Binder variants against aspartate aminotransferase

The target is aspartate aminotransferase, an enzyme that transfers an amino group from aspartate to a keto acid. The binder's site combines helices, where nonpolar side chains lie among charged ones, with neighboring loops and a little strand.

Target sequence: MRKMLGTKQTNVMVLGNSSLTIMFLLFNHAMLDGLLGETPMCMQKKRKFLCPAPGYDRHFGMTEYFGFELVTVPMKEDGPDMDVVEKLVASDETIKGIWCVPKYQNPTGVVFSEEVVKRFAALKPKAKDFRIFWDNAYCIHDLYKEEHEIPDLLDLAEKEGNGDTVYEFCSTSKVAFPGDGIAAFATSPANMIAFKNYLKQGTIGPDKINQLRQVRYFHSIGEMKKHMKKQADIMRPKFEMVERILEEELGSAKIASWTNPRGGYFISFDTMEGCAKRTIELCRDAGVKFTPAGATFPYGKDPKDSNIRIAPSFASAEEIEMATKIFAVSVKLATLEKLSANS

Starting binder, 91 residues: MTDKELIEVLHEVGVEVDGEEELDEILDSYMKRYIKLALRAYQFAKKMIKKGGGDDEEIKDYKKLVKMLVKDYKFLMKVFKLKKKYNVFPN

A model of the two together, with the target as the first chain:
């Protein structure tokens, strides 16, 4: 358990089959009880949440559902722009948290640098109820043999006296069969006690069932890692095919850029400004479906209209090859259309 | 550009089309518009190559554009004939 989350802390809870479920319950707890003696968030008129973007639409949708104002933070090569994060968090008491996917970030594939993790651990939030939502959802999703380890945020934050700012999550939901996923949550002792007290209002099952879930989860981690290596062997060629075709078709034209992820499920693709929505429309008309343009940004609005999330599937190599070629041609056509209109 | 003019330019780039019915069968209305746009860009690039206009780097770029447009057009013709859906990039 602690190794999969990347923490040395013993305050770990195994609950449900999705980290999103735990996050949803934590927001309900924050709204109804307030965090560690702070006013319940439902009684606070202004609530903001920092959203590194491009990012995960389910995170953004959840915080929007709870009535947070979503504040976009740029993603950089080694994590969120920490100058922006530090400034905002220190100066605005209405900022209640930040979304983080520290390993193989959705969709960019970014792995947070040690420097970025240390800066998160040392944050000085103006809001006493500020929480870092550290979603380590892809921690075991390496595509290649090299191991990427990041420092444990919770452990570093405890050393800085900031342990109460950290919520850490891990889940097997993306690698397990439907209904078989397990989600884990780690935080400070004070946060865990408060959350467990909240859960007593909504749970019927005894703590013994949760203890049994923890035992089964620890027993299965080794088998899960073996399963993930097999999945990586299946997925790696599909990622390599997509990347190869993109390079062959678009590499010399300098009209687009894309990531070459070392893990996770996504390639982040950037068209020229103003071409993402049109590219996706052209793909749809030619028989290839994508996540809608803008989905990787808060409120579904990509200000530059440039980002497209590509998630290679287990479909046949022939199907992925054809769809990727259609996509590359669609990028070229959307670009040509845009440049012709500007002339 | 009329459909006849489109057929003529298609023949020039090595694509055989027997009349307007085959053109419509191969291309629906939206793809026909894109083929016309690409062919106008091709004709412009070809004109710049023929004139010897611009510097050597510009001429090389126009030749590369012509090759790319022809390749992409032939690919689009294949894709459209297949009329297949590719649900391979899930949300």
């Amino acid at each position: 358990m602690r190794k999969m989350l990347g923490t040395k802390q013993t305050n770990v809870m195994v609950l449900g089959n999705s980290s999103l479920t735990i996050m949803f319950l934590l927001f309900n707890h924050a709204m109804l009880d307030g965090l560690l003696g702070e006013t319940p968030m439902c009684m606070q008129k202004k609530r903001k949440f920092l959203c590194p973007a491009p990012g995960y639409d389910r995170h953004f949708g959840m915080t929007e559902y709870f009535g947070f104002e979503l504040v976009t933070v740029p993603m950089k090569e080694d994590g969120p722009d920490m100058d922006v994060v530090e400034k905002l968090v220190a100066s605005d008491e209405t900022i209640k948290g930040i979304w983080c996917v520290p390993k193989y970030q959705n969709p960019t594939g970014v792995v947070f640098s040690e420097e970025v993790v240390k800066r998160f651990a040392a944050l000085k939030p103006k809001a006493k109820d500020f929480r870092i939502f550290w979603d380590n959802a892809y921690c075991i999703h390496d595509l290649y043999k090299e191991e990427h380890e990041i420092p444990d945020l919770l452990d570093l934050a405890e050393k800085e006296g900031n342990g109460d700012t950290v919520y850490e999550f891990c889940s097997t939901s993306k690698v397990a069969f439907p209904g078989d996923g397990i989600a884990a949550f780690a935080t400070s002792p004070a946060n865990m006690i408060a959350f467990k007290n909240y859960l007593k209002q909504g749970t019927i099952g005894p703590d013994k069932i949760n203890q049994l879930r923890q035992v089964r989860y620890f027993h299965s981690i080794g088998e899960m890692k073996k399963h993930m290596k097999k999945q990586a062997d299946i997925m790696r060629p599909k990622f390599e095919m997509v990347e190869r075709i993109l390079e062959e078709e678009l590499g010399s034209a300098k009209i687009a850029s894309w990531t070459n992820p070392r893990g996770g499920y996504f390639i982040s693709f950037d068209t020229m400004e103003g071409c993402a929505k049109r590219t996706i429309e052209l793909c749809r008309d030619a028989g290839v479906k994508f996540t809608p343009a803008g989905a990787t940004f808060p409120y579904g609005k990509d200000p530059k209209d440039s980002n497209i999330r590509i998630a290679p599937s287990f479909a046949s190599a022939e199907e992925i090859e054809m769809a990727t070629k259609i996509f590359a041609v669609s990028v070229k056509l959307a670009t040509l259309e845009k440049l012709s209109a500007n002339s | 550009m009329t459909d006849k003019e489109l057929i003529e330019v298609l023949h020039e780039v090595g694509v055989e089309v027997d009349g307007e019915e085959e053109l419509d069968e191969i291309l629906d209305s939206y793809m026909k518009r894109y083929i016309k746009l690409a062919l106008r860009a091709y004709q412009f690039a070809k004109k710049m190559i023929k004139k010897g206009g611009g510097d050597d780097e510009e001429i090389k770029d126009y030749k590369k554009l012509v090759k790319m447009l022809v390749k992409d057009y032939k690919f689009l013709m294949k894709v459209f004939k297949l009329k297949k859906k590719y649900n391979v990039f899930p949300n």

All structures and binding effects here are computed rather than measured, so they may be mistaken. The binder meets the target through helix 3, helix 4 and its C-terminal loop. Each design is made from and compared with the reference, the best design so far, which is initially the starting binder.

1. How is the D72V design predicted to fare against the reference? Result: It fares worse and is set aside. In helix 4, binder D72 lies against target V329 and forms a salt bridge with K332, although the like-charged E249 is close. Valine cannot keep that bridge, which may explain the loss, but the design cannot be placed on the target with confidence.

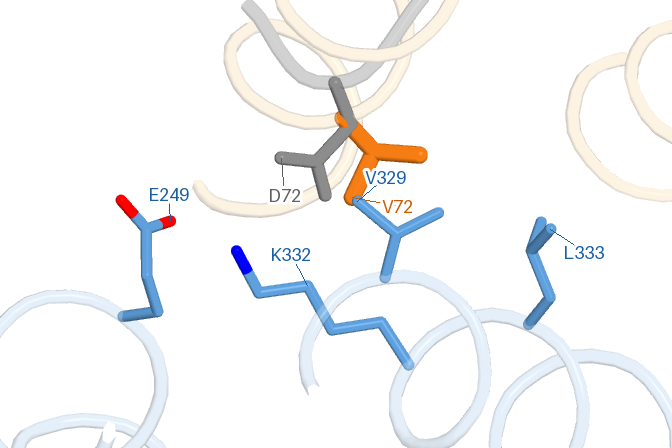
D72V, with the old side chain in gray, the new one in orange and target E249, V329, K332 and L333 in blue. Each close-up shows one of several predicted models, with close polar atoms joined by dashes; a bond that most other predictions lack is treated as absent in the text.

2. Is R33E/N87Y likely to gain or lose affinity? Result: It is predicted to lose affinity, so the reference stands. Binder R33, in helix 3, pairs with target E337 while sitting near R278, and binder loop residue N87 only grazes target K289. Charge reversal could spoil the E337 pairing, but with no reliable model of the complex and both changes made together, the cause is uncertain.

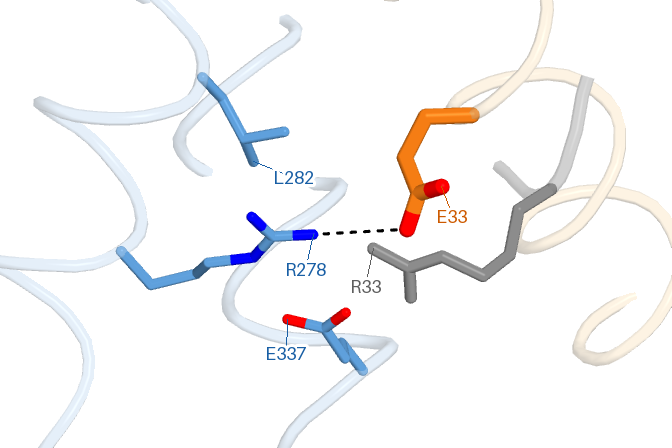
R33E with target R278, L282 and E337.

3. Could Y30K/L37A give the binder a tighter hold? Result: Yes, the predicted hold is far tighter, and this design becomes the reference. In binder helix 3, K30 rests against target D285 as the tyrosine did, but without its hydrogen bond. Binder L37 leaned on target L336 and E337, whereas A37 hardly reaches the surface. Meanwhile binder Y34 gains contact with target A286 and hydrogen bonds to S330, and binder R33 escapes the like charge of target R278, though binder K71 loses its bridge to target E249. Reduced bulk may let the helix settle better, but neither change can be credited alone.

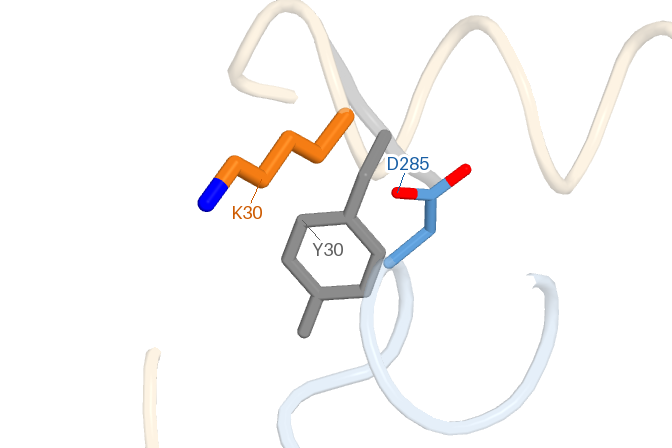
Y30K with target D285, the old binder overlaid on the new pose.

4. In which direction does D61L push predicted binding? Result: Upward, and D61L joins Y30K/L37A in the reference. Binder D61, in helix 4, has no lasting target contact, while leucine nestles against target A253 and I255. A nonpolar side chain plausibly suits this patch better than a charge that prefers water. Binder K64 also gains a hydrogen bond to the backbone of target S252.

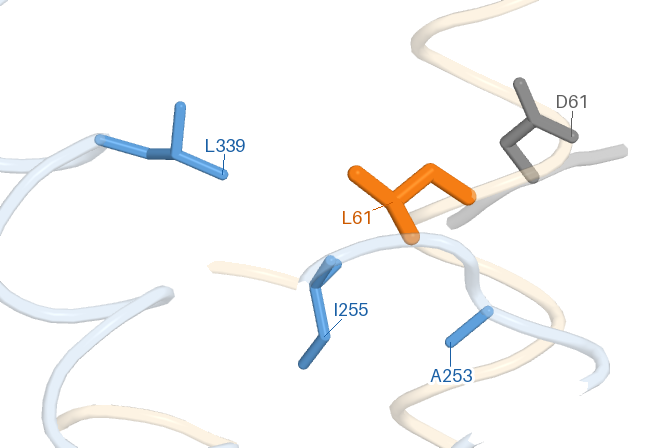
D61L with target A253, I255 and L339, the old binder overlaid on the new pose.

5. What would you expect R33F to do to binding strength? Result: It is predicted to weaken binding and is not kept. In the current reference, binder R33 forms a salt bridge with target D285. Phenylalanine finds no stable partner, so the likely cost is a charge pair lost with nothing in return.

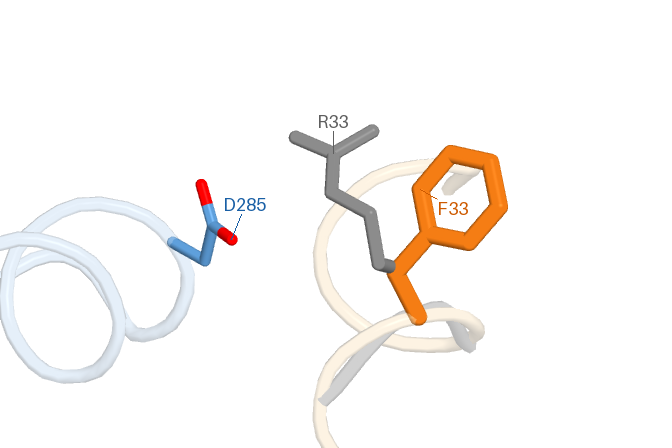
R33F with target D285.

6. How does K84H compare with the reference? Result: It is predicted to fare about equally, so K84 stays. This binder loop lysine only skims target A286, G287 and E319. Histidine makes a hydrogen bond to E319, while binder F89 loses touch with target V242, and no net benefit appears.

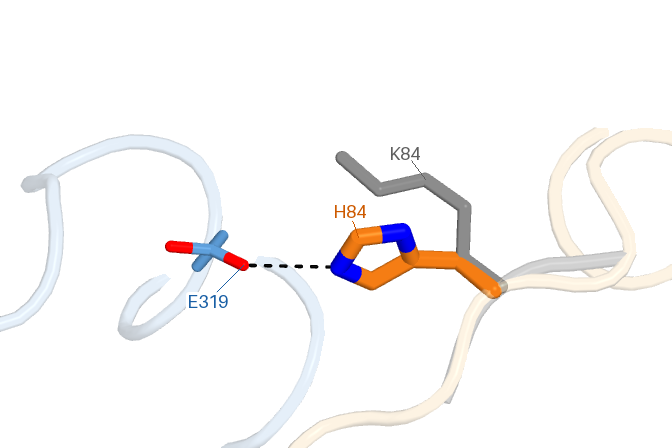
K84H with target E319.

7. Is M68Q likely to raise or lower affinity? Result: Likely neither; predicted affinity holds, and M68 is retained. In helix 4, the binder's methionine lies along target K332. Glutamine instead hydrogen bonds to K332 and the backbone of target E249, apparently an even trade of nonpolar for polar contact.

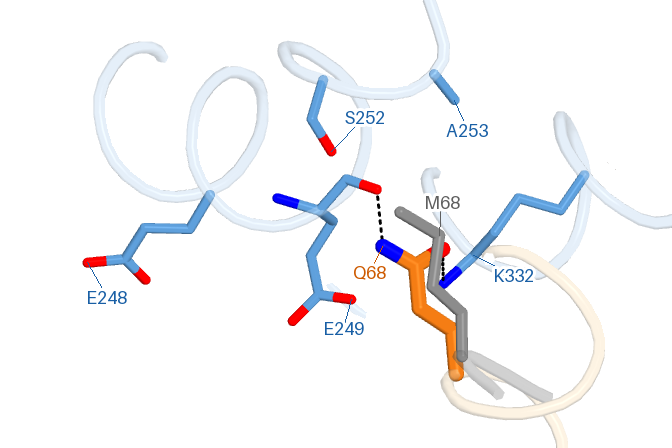
M68Q with target E249, S252, A253 and K332.

8. Could Y34E/L76I tighten the binder's hold? Result: No, the modelled hold is far looser, and both changes are dropped. Binder Y34 fits among target L282, A286, V329 and L333 and hydrogen bonds to S330. Glutamate gives this up for a salt bridge with target R278, close to the like-charged D285, and binder R33 loses its bridge to D285. In helix 4, binder I76 meets target V329 more fully than leucine did. Losing the ring from a nonpolar patch is the likelier cause, though the changes are not separated.

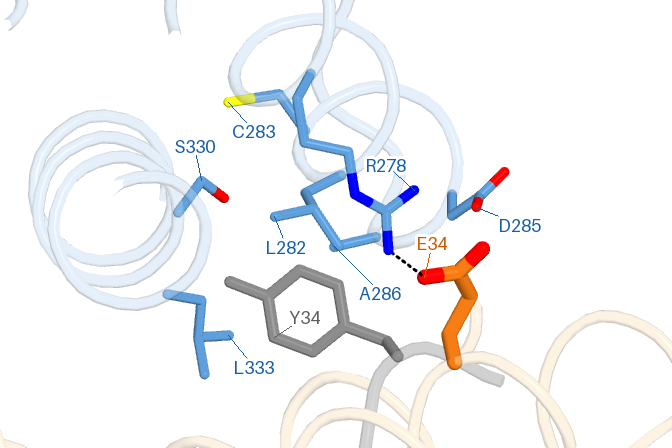
Y34E with target R278, L282, D285, A286, S330 and L333.

9. Which way does P90S move binding? Result: Nowhere; computed binding stays put, as does the reference. Near the binder's end, P90 just brushes target T291. Serine contacts target K289 and F290, and binder F89 adds a backbone hydrogen bond with target A311, while binder V88 leaves target E319. The loop seems able to adjust without gain or penalty.

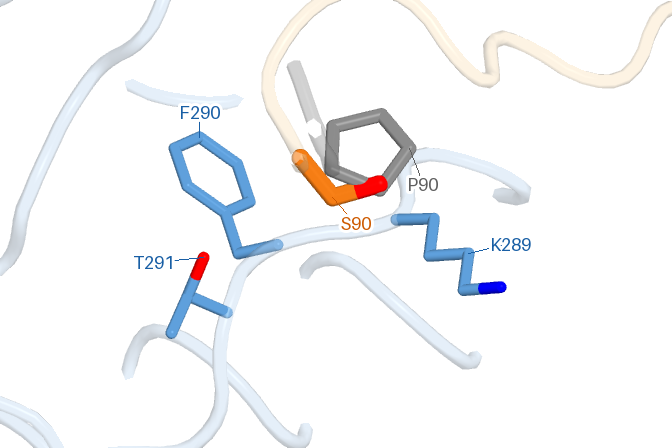
P90S with target K289, F290 and T291.

10. What, if anything, should V88L/F89G do to binding strength? Result: Probably nothing, by the prediction, and the reference remains. Binder F89 sits in a largely nonpolar pocket of target V242, V288, F290, I310, P312 and A323. Glycine vacates it and makes backbone hydrogen bonds to target K289 and T291. Binder L88, however, leaves valine's place by target A315, E319 and I320 to reach F290, I310 and A323, switching its backbone pairing from S313 to K289 and A311. The loop appears to shift so that leucine substitutes for the missing ring.

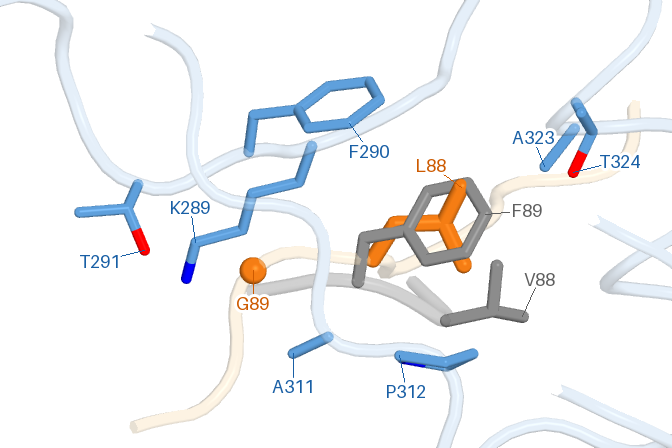
V88L/F89G with target K289, F290, T291, A311, P312 and A323.

11. How does A41G fare against the target? Result: About as well as the reference in the prediction, so A41 stays. This alanine in binder helix 3 touches target L336, which glycine scarcely reaches. The methyl group seems to contribute little.

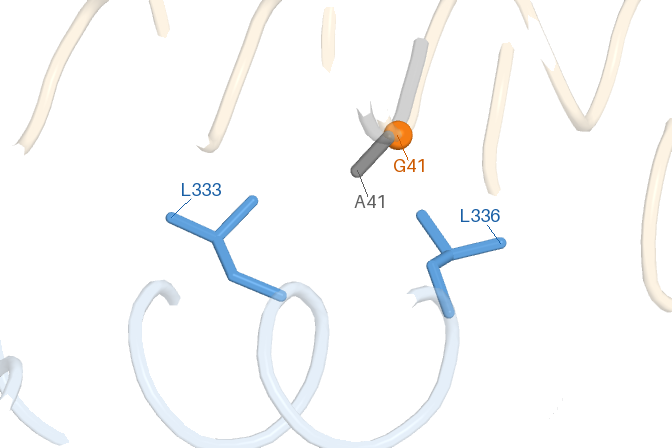
A41G with target L333 and L336.

12. Is R33S/L69V likely to gain or lose affinity? Result: It is expected to lose affinity and is discarded. Serine at binder position 33 gives up the salt bridge to target D285. In helix 4, binder L69 presses against target L333, whereas the shorter valine only grazes L333 and L336. The loss agrees with R33F, although either change could contribute.

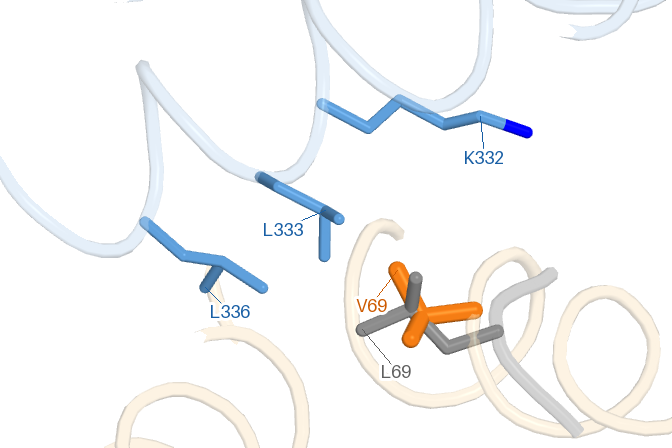
L69V with target K332, L333 and L336.

13. Could K30N/A41V give a firmer grip? Result: No, the predicted grip stays similar, and neither change is carried forward. Binder N30 lies against target D285 just as lysine does. Binder V41 extends alanine's contact with target L336 to L333 and E337, but the broader contact brings no evident advantage in this pair.

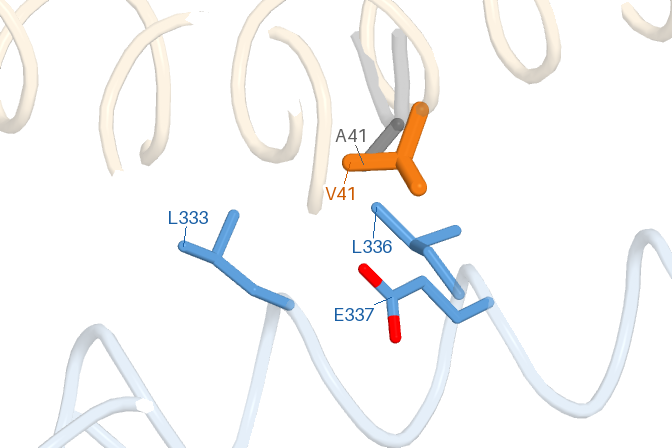
A41V with target L333, L336 and E337.

14. In which direction does Y62V/V88M push binding? Result: Neither way; modelled binding is about level, and the reference is unchanged. In helix 4, binder V62 preserves tyrosine's contacts with target L336 and L339. Binder M88 switches its backbone pairing from target S313 to K289 and A311, much as L88 does, and its side chain meets F290, I320 and A323. This again suggests that the loop has alternative workable positions.

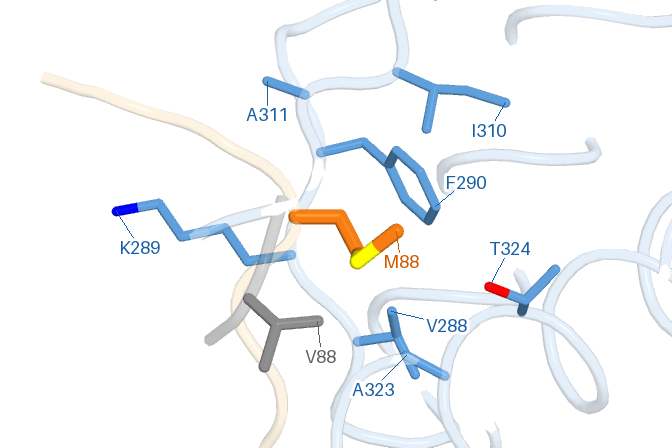
V88M with target K289, F290, I310, A311 and A323.

15. What would you expect Y34I/M68Q to do to binding? Result: The prediction is weaker binding, so the pair is not adopted. Binder I34 touches target D285 and A286 but lacks tyrosine's reach to L282, V329, S330 and L333. Binder Q68 hydrogen bonds to target E249 and K332 as before. Since M68Q alone is about neutral, Y34I is the probable cause, suggesting that nonpolar character alone is not enough here.

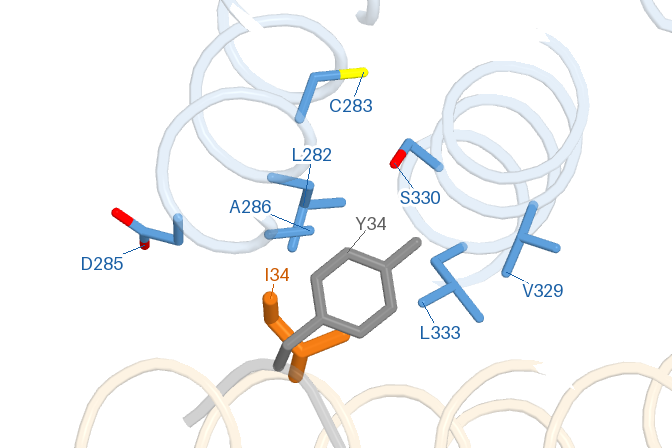
Y34I with target L282, D285, A286, V329, S330 and L333.

16. How does Y34F fare compared with the reference? Result: It is predicted to do about equally well, and Y34 is kept. Binder F34 retains the contacts with target L282, A286, V329 and L333 but cannot hydrogen bond to S330. Taken with the glutamate and isoleucine designs, this implies that the ring matters more than its hydroxyl.

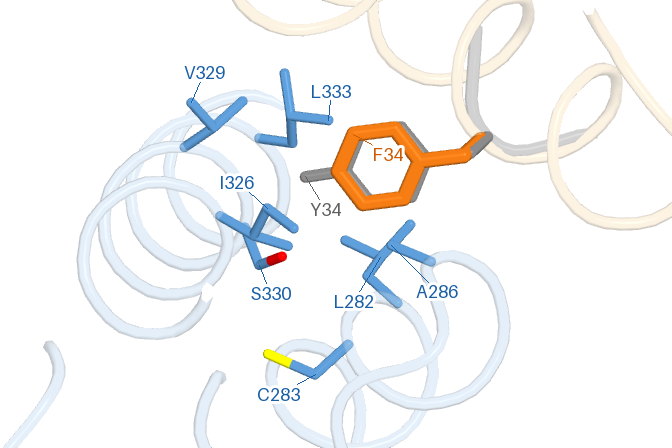
Y34F with target L282, A286, V329, S330 and L333.

The best design overall is Y30K/L37A/D61L, from design 4. It is predicted to bind far better than the starting binder, and its interface is modelled with confidence.

Final sequence: MTDKELIEVLHEVGVEVDGEEELDEILDSKMKRYIKAALRAYQFAKKMIKKGGGDDEEIKLYKKLVKMLVKDYKFLMKVFKLKKKYNVFPN

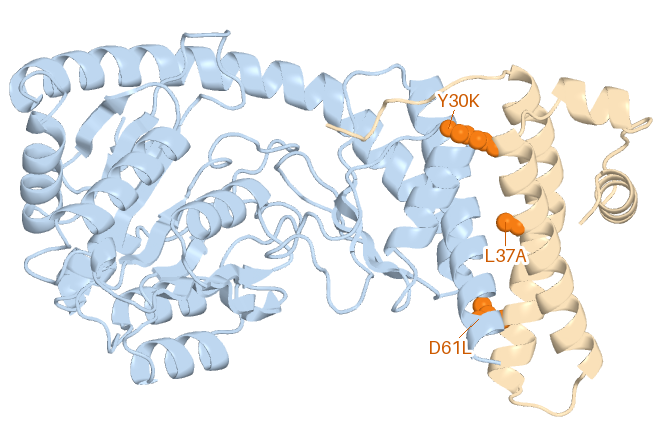
The whole final complex, with the target in pale blue, the binder in pale orange and the Y30K/L37A/D61L side chains as orange spheres.

On binder helix 3, the predictions favor an aromatic ring at position 34, tyrosine or phenylalanine, against target L282, A286, V329 and L333, and an arginine at 33 to pair with target D285. They also favor alanine at 37 together with lysine at 30, although asparagine at 30 is tolerated alongside A41V. On helix 4, they favor leucine at 61 for target A253 and I255, aspartate at 72 opposite target K332, and possibly leucine at 69 for target L333.

The binder's C-terminal loop pairs with the target's backbone and appears to need a sizeable nonpolar side chain, from position 88 or 89, near target F290 and A323. Binder Y86 also makes broad contact, but is untested. Binder positions 41, 62, 68, 84 and 90 tolerate the changes tried, and extra hydrogen bonds alone bring no predicted gain. The predictions argue against removing the positive charge at 33, replacing the ring at 34 with an acidic or smaller branched side chain, and exchanging the aspartate at 72 for valine.